The target was a cupin domain-containing protein from Hyphomicrobiales, possibly one domain of a longer chain. Its site combined short stretches of strand and helix with loops bearing hydrophobic and acidic side chains.

Target sequence: MQVPPSPGTPGLEAFSQSAQERSWEPLFPDFGDSSPLLSILRVDAQTGGAVIVLKFPADFHFPKHTHLKSETTFLLAGTHYFEDCDAGKIFRIEEQGYFFLPPHHVHQAWVKAGSLLVAVLEGGAQIDWVEPPPVPGTPVVFPE

The binder was a nanobody, numbered here sequentially along its chain.

Starting sequence: EVQLVESGGGLVQAGGSLRLSCVASGITSIITFVAWYRQPPGNERDWVATIGGSRKYYADSVKGRFTVSRDNAKNTLYLQMNSLEPEDTATYYCWDFRYSIWGQGTLVTVSS

The predicted pose of the binder on its target:
């Protein structure tokens, strides 16, 4: 005797998407070809929380900023540095590593060209700048 | 310099409608990745809706009542708000993913 399947969550369905199906947009258009590229994989309909992919054709520096909610980021390729600005500590994240930042945490980041990361931003793919946003033409100086 | 200016807020009775606009200035490209957030009195900003590429996303609390759209010729993002409820009272902000900037906000007050 077969048990009937339970109903799924209304309005939420399982899906998949290959890497070839991703669409990419520049995160900072003024940077031209050196801009990080953003792909939004999923948005939570209750919270706006987003799963995003970023890829980095060039070295990039994110000045000090916060997010409304937490960030969890997995590094799929390359090298990522971030500074915990509350503690004054710099972390180096290599391929297969991850990091977590709590809501409203002030941090900055430096990312090597060729890096690929997946981030879960629970408040959506947004940034609150504490320092001026990045401008093109400034060389990226890594903390090491 | 790129700026986002929201407008169209105001006082409205429950069940009413408002259309918010977010006009981008100082840019030479089409608005393609933008979101609406709202900040209810005494609370943090909450996500409302996103338009990114060809896709539109809505918070469950507004789905079916709110519609995002854009007019590329005017560099303008719209939020059509129908069947407004007192819980929709907030300052509404637009946010542009590409330039990572916020607008200054427009206040919507929904009276019961």
């Amino acid at each position: 005797m077969q048990v009937p399947p339970s109903p799924g969550t209304p309005g939420l369905e399982a899906f998949s998407q290959s890497a070839q199906e991703r669409s990419w947009e520049p995160l900072f258009p003024d940077f031209g070809d050196s801009s990080p590229l953003l792909s939004i994989l999923r948005v939570d309909a209750q919270t706006g929380g987003a799963v995003i992919v970023l890829k980095f054709p060039a070295d990039f520096h994110f000045p000090k900023h916060t997010h409304l909610k937490s960030e969890t980021t997995f590094l799929l390729a390359g090298t990522h540095y971030f500074e915990d600005c509350d503690a004054g500590k710099i972390f180096r994240i290599e391929e297969q590593g991850y990091f977590f930042l709590p809501p409203h945490h002030v941090h900055q980041a430096w990312v090597k060209a060729g890096s690929l990361l997946v981030a879960v931003l629970e408040g959506g793919a947004q940034i609150d700048w504490v320092e001026p946003p990045p401008v093109p033409g400034t060389p990226v100086v890594f903390p090491e | 310099e790129v700026q986002l200016v929201e407008s169209g807020g105001g006082l409205v009775q429950a069940g009413g409608s408002l259309r918010l606009s977010c006009v981008a200035s100082g840019i030479t490209s089409i608005i393609t990745f933008v979101a609406w957030y709202r900040q209810p009195p005494g609370n943090e900003r909450d996500w409302v809706a996103t338009i990114g590429g060809s896709r539109k996303y809505y918070a469950d609390s507004v789905k079916g009542r709110f519609t995002v759209s854009r007019d590329n010729a005017k560099n303008t993002l719209y939020l059509q708000m129908n069947s407004l409820e007192p819980e929709d009272t907030a300052t509404y902000y637009c946010w542009d993913f590409r330039y990572s900037i916020w607008g200054q906000g427009t206040l919507v007050t929904v009276s019961s």

At the outset, the binder's Phe33 in CDR1 lay against the target's Glu25, Leu38 and Ile40, its framework Trp47 against Val43 and Ala45, and its CDR3 Trp95 against Ala125 through Ile127. Each design was made from, and compared with, the best so far, called the incumbent. All structures and binding effects came from computation, not from experiment.

The first design put serine in place of Val34 in CDR1 and phenylalanine in place of Gly52 in CDR2, and predicted affinity rose sharply. Position 34 had no steady contact either way. The new ring, however, reached the target's Glu25, Leu38 and Ile40, which glycine had left untouched. Burial of hydrophobic surface probably helped, although the substitutions were not separated. This design became the incumbent.

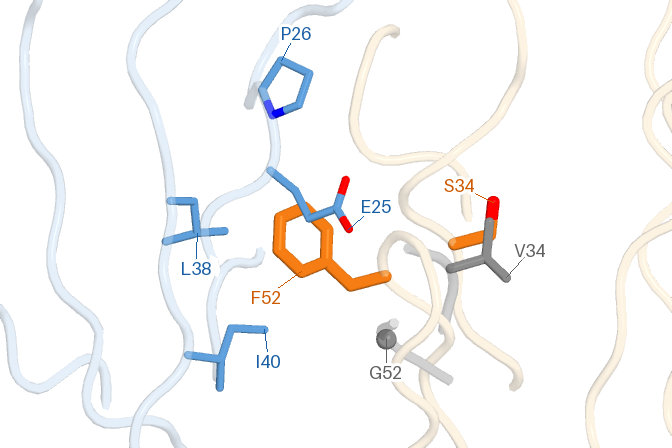
Phenylalanine in place of Gly52 and serine in place of Val34 near the target's Glu25, Leu38 and Ile40, with old side chains gray, new ones orange and target residues blue. Here and below, any dashes link polar atoms that lie close in one sampled model; the text follows the consensus of the predictions, so the two can differ.

With leucine in place of both Phe33 and Gly53, and asparagine in place of CDR3's Ser100, predicted affinity fell steeply. Phe33 had covered the target's Leu27, Leu38 and Ala125, and Ser100 had hydrogen-bonded to the backbone of its Trp129. The variant could not be placed reliably, so contacts could not identify the cause.

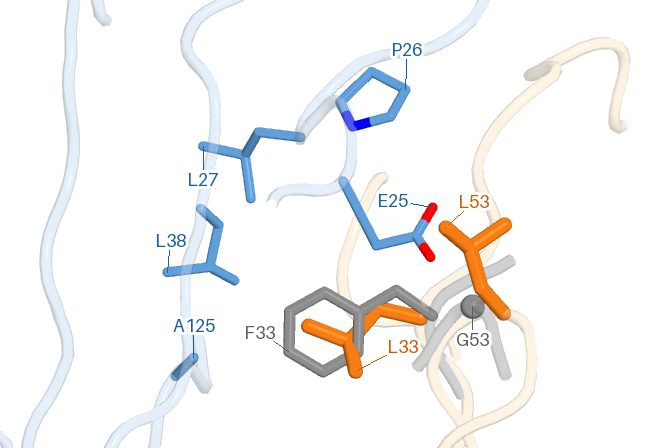
Leucine in place of Phe33 and Gly53, laid onto the earlier pose beside the target's Glu25, Leu27 and Leu38.

Tryptophan in place of Thr32, in CDR1, raised predicted affinity. Threonine had only grazed the target's Pro29, whereas the indole lay against Glu25, Pro26 and Pro29, and the residue hydrogen-bonded to the Pro26 backbone. The binder's Ser54 also gained hydrogen bonds to Glu25. Aromatic faces stack well on proline, which plausibly explained the fit. The substitution was carried forward.

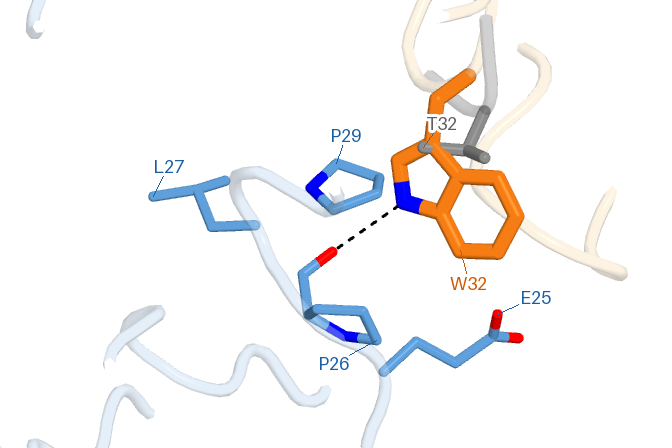
Tryptophan in place of Thr32, with the target's Glu25, Pro26 and Pro29.

Predicted affinity fell with tyrosine in place of Arg55, leucine in place of Tyr99 and valine in place of Ser100. Tyrosine preserved a hydrogen bond to the target's Ser23, and position 99 remained marginal. Valine, lacking a hydroxyl, lost serine's bond to the target's Trp129 and its contacts with Ile127 and Asp128. The binder's Ser54 also released Glu25. Either loss may have mattered, and the incumbent stayed.

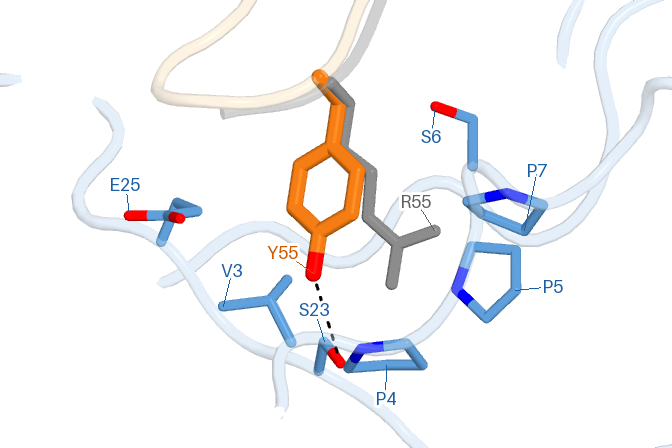
Tyrosine in place of Arg55, with the target's Ser23, Glu25 and Val3 through Pro7.

Aspartate in place of Ser29, tyrosine in place of Phe33 and phenylalanine in place of Tyr57 together brought a rise in predicted affinity. Position 29 lost its contact with the target's Asp30, both rings kept their partners, and the binder's Arg55 moved its hydrogen bond from the target's Ser23 to the Ile40 backbone. These contacts did not clearly explain the gain. All three substitutions entered the incumbent.

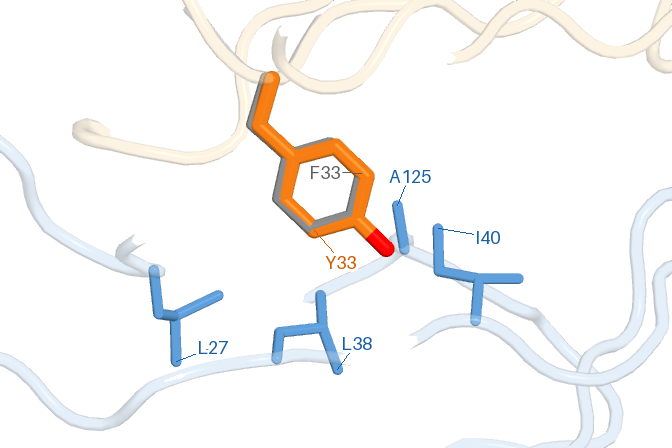
Tyrosine in place of Phe33, with the target's Leu27, Leu38 and Ala125.

The next design had tyrosine in place of Ser54, leucine in place of Phe97 and alanine in place of Arg98. Its predicted affinity fell heavily. Leucine retained the ring's partners, but tyrosine lost the hydrogen bonds to the target's Glu25. Alanine gave up a salt bridge to the target's Asp30, contact with Phe28, and hydrogen bonds to Trp129 and Pro134. The lost polar links were a likely cause.

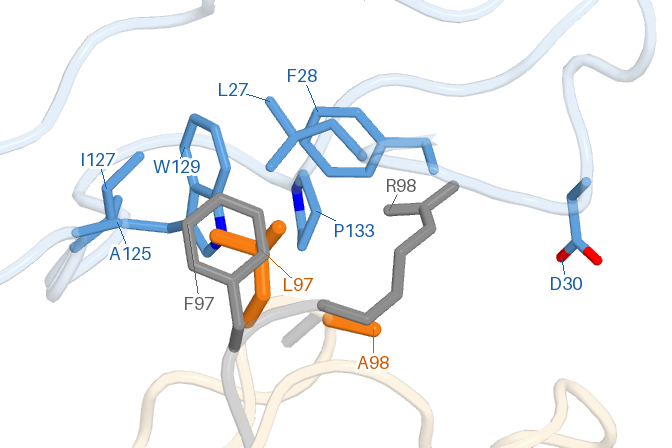
Leucine in place of Phe97 and alanine in place of Arg98, near the target's Phe28, Asp30 and Trp129.

Serine in place of Tyr58 with glycine in place of Arg98 also produced a large fall in predicted affinity. Position 58 only brushed the target's Ala45 before and after. Glycine lost arginine's salt bridge and hydrogen bonds, and the binder shifted on the target. Taken with the alanine variant, this suggested that the long, positive side chain anchored CDR3.

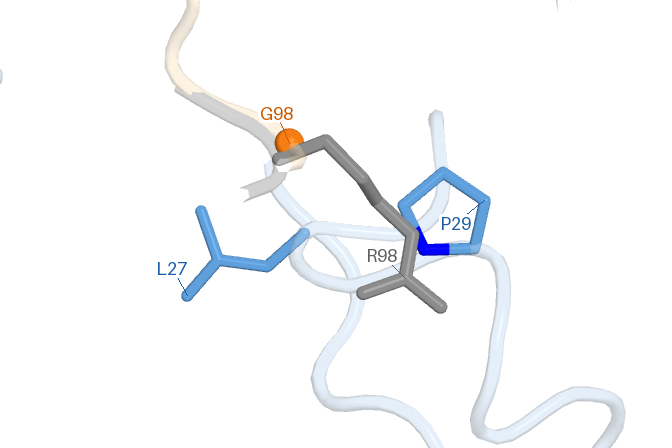
Glycine in place of Arg98 near the target's Leu27 and Pro29, with the old binder laid onto the new pose.

Methionine in place of Phe52 and tyrosine in place of Trp95 lowered predicted affinity greatly. Methionine held the target's Ile40 but lost Glu25, Pro26 and Leu38. Tyrosine hydrogen-bonded to the target's Ile127 backbone, but of tryptophan's packing partners it kept only Gln126. Both positions apparently benefited from broad rings, though their shares were unresolved.

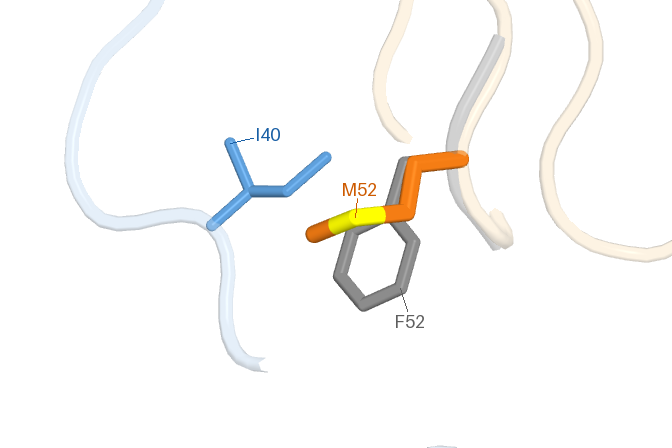
Methionine in place of Phe52 beside the target's Ile40, with the old binder laid onto the new pose.

When threonine was restored in place of Trp32, predicted affinity fell sharply. Only a faint contact with the target's Pro29 survived, while the binder's Phe52 lost Pro26 and its Ser54 lost Glu25. This single substitution confirmed tryptophan's contribution in the model and suggested that it also steadied CDR2 against the target.

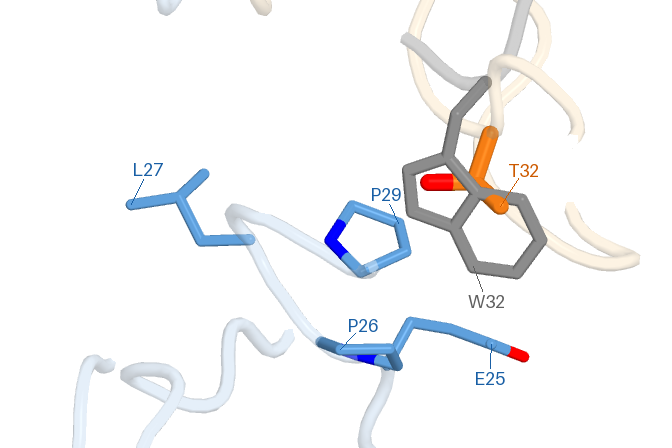
Threonine in place of Trp32, with the target's Glu25, Pro26 and Pro29.

Tyrosine in place of Trp32, phenylalanine in place of Tyr33 and glutamine in place of Arg55 gave a fall in predicted affinity. Tyr32 still met both target prolines and hydrogen-bonded to Glu25 and Pro26, and Phe33 kept the same partners. Glutamine lost the bond to the target's Ile40 backbone, and the binder's Phe97 lost its bond to Trp129. No one substitution could be blamed.

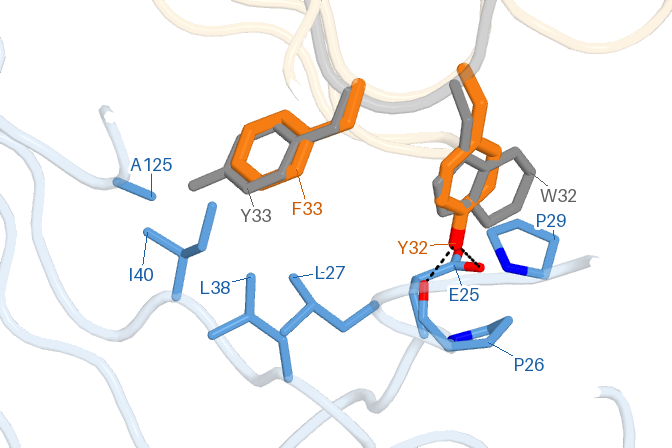
Tyrosine in place of Trp32 and phenylalanine in place of Tyr33, near the target's Glu25, Pro26, Leu27 and Leu38.

Predicted affinity fell steeply with proline in place of Gly53, glutamine in place of Tyr99 and tyrosine in place of Ser100. Tyr99 had rested against the target's Pro133, and Ser100 against Ile127 through Trp129. Proline may have strained CDR2, or tyrosine crowded CDR3, but no dependable binding arrangement emerged to test either idea.

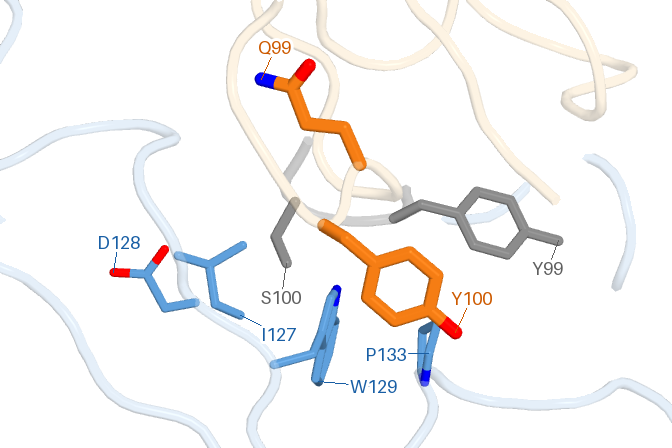
Tyrosine in place of Ser100 and glutamine in place of Tyr99, laid onto the earlier pose by the target's Trp129 and Pro133.

Isoleucine in place of Phe97, on its own, lowered predicted affinity. It kept the contacts with the target's Leu27, Phe28 and Ile127 and the backbone bond to Trp129. Nearby, however, the binder's Arg98 lost its bond to Trp129 and Tyr99 left Pro133. A flat ring seemed to support CDR3 better than a branched side chain.

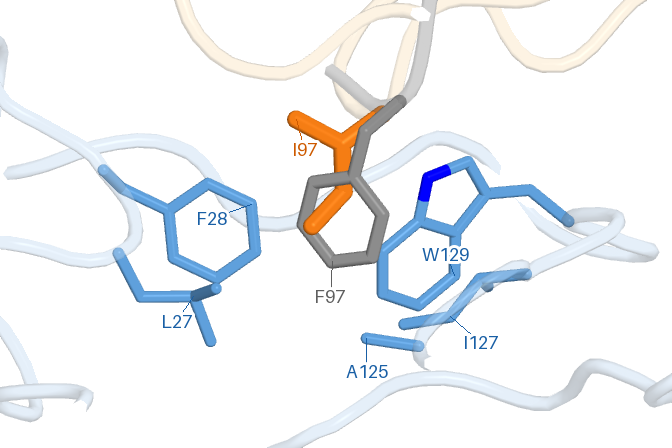
Isoleucine in place of Phe97, with the target's Leu27, Phe28 and Ile127.

Asparagine in place of Ala59 and tyrosine in place of Phe97 left predicted affinity essentially unchanged. Asparagine added a hydrogen bond to the target's Gln46 backbone, and tyrosine kept the ring's contacts while adding Ala125. Position 97 appeared to accept either ring, but the extra contacts brought no net gain, and the incumbent remained.

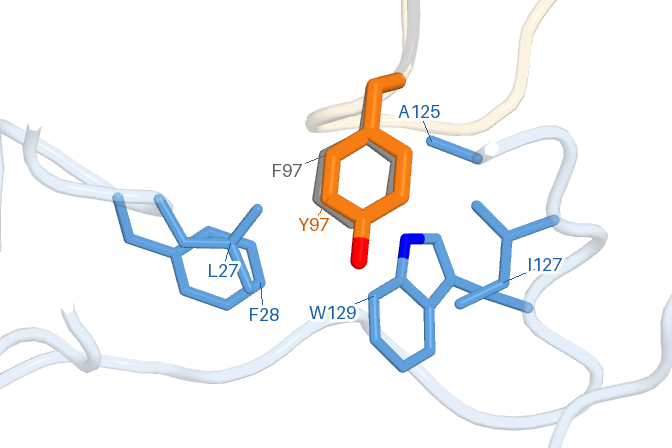
Tyrosine in place of Phe97, with the target's Leu27, Phe28, Ala125 and Ile127.

A large fall in predicted affinity followed phenylalanine in place of Tyr33 and tyrosine in place of Ser100. Position 33 kept its partners. Tyr100 reached the target's Trp129 and Pro133 but lost Ile127, Asp128 and the hydrogen bond to the Trp129 backbone. Serine probably fitted where a ring could not, although the missing hydroxyl at position 33 might also have counted.

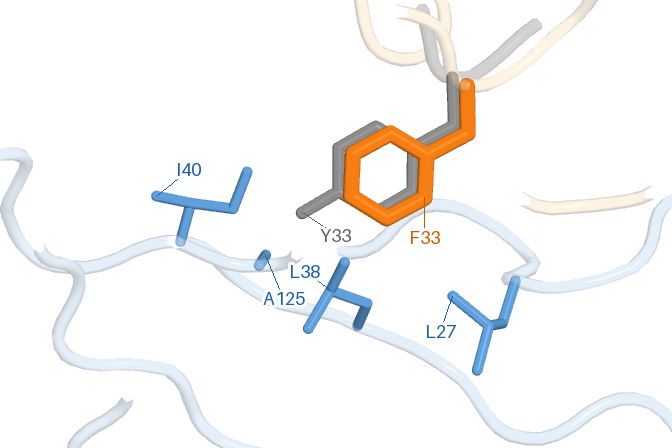
Phenylalanine in place of Tyr33, with the target's Leu27, Leu38 and Ala125.

With arginine in place of both Tyr33 and Ala59, and leucine in place of Tyr58, predicted affinity fell markedly. Arg33 formed a salt bridge to the target's Glu25 and bonded to nearby backbone, but abandoned Leu38 and Ala125, while the binder's Trp32 lost its bond to Pro26. Arg59 bonded to the target's Gln46, and position 58 stayed peripheral. The new polar links apparently failed to repay the lost hydrophobic cover.

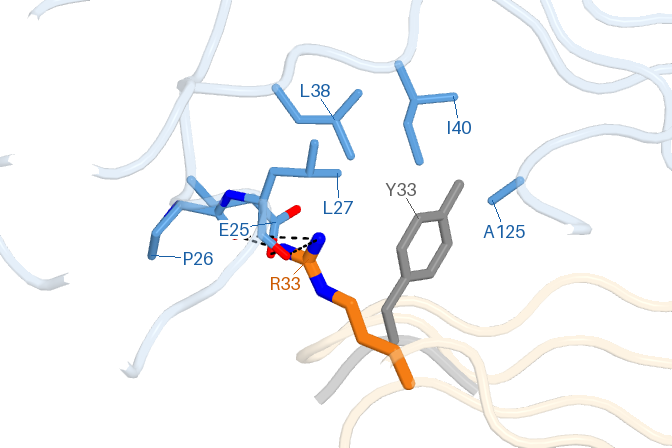
Arginine in place of Tyr33, with the target's Glu25, Pro26, Leu27 and Leu38.

Histidine in place of Asp29, with methionine in place of both Tyr33 and Ser100, sent predicted affinity far down. Histidine gained a hydrogen bond to the target's Asp30, but Met33 lost Leu27, and Met100 lost Ile127 and the bond to Trp129. Flexible chains seemed poor replacements for the ring and the small hydroxyl, though neither was tested alone.

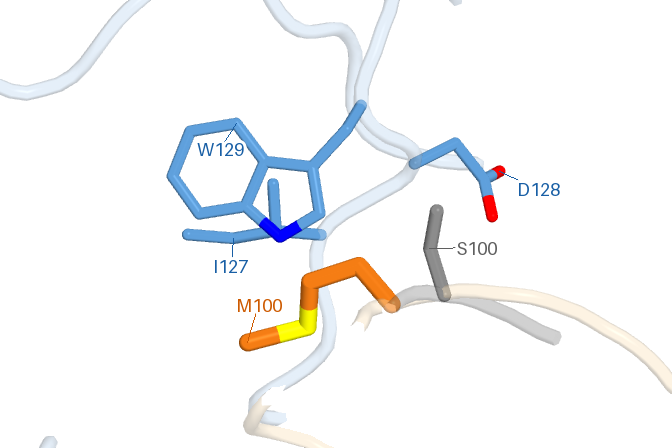
Methionine in place of Ser100, with the target's Ile127, Asp128 and Trp129.

The best design overall was therefore the fifth, carrying Asp29, Trp32, Tyr33, Ser34, Phe52 and Phe57. Its interface was modelled with confidence, and its predicted affinity was far above that of the starting nanobody.

Final sequence: EVQLVESGGGLVQAGGSLRLSCVASGITDIIWYSAWYRQPPGNERDWVATIFGSRKFYADSVKGRFTVSRDNAKNTLYLQMNSLEPEDTATYYCWDFRYSIWGQGTLVTVSS

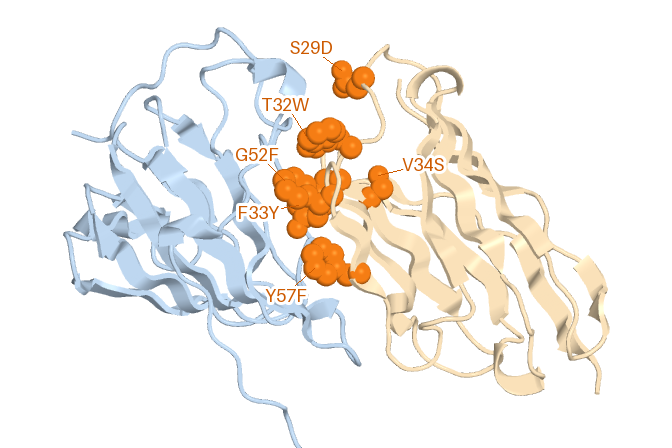
The final complex, with the target pale blue, the binder pale orange and side chains differing from the start as orange spheres.

For this target, the predictions favored broad aromatic side chains on the binder: tryptophan at 32 over the target's Pro26 and Pro29, tyrosine at 33 over Leu27 and Leu38, phenylalanine at 52 over Leu38 and Ile40, tryptophan at 95 along Ala125 through Ile127, and phenylalanine or tyrosine at 97 against Leu27, Phe28 and Ile127. The binder's Trp47 and Phe57 covered the target's Val43. Among polar residues, the predictions favored arginine at 98 for the target's Asp30, arginine at 55 for the Ile40 backbone, and serines at 54 and 100 for Glu25 and Trp129. They disfavored exchanging the rings for aliphatic or charged side chains, shortening Arg98, and replacing Gly53 or either of those serines. Only the preferences at 32 and 97 were supported by single substitutions, and the rest were inferred from combinations.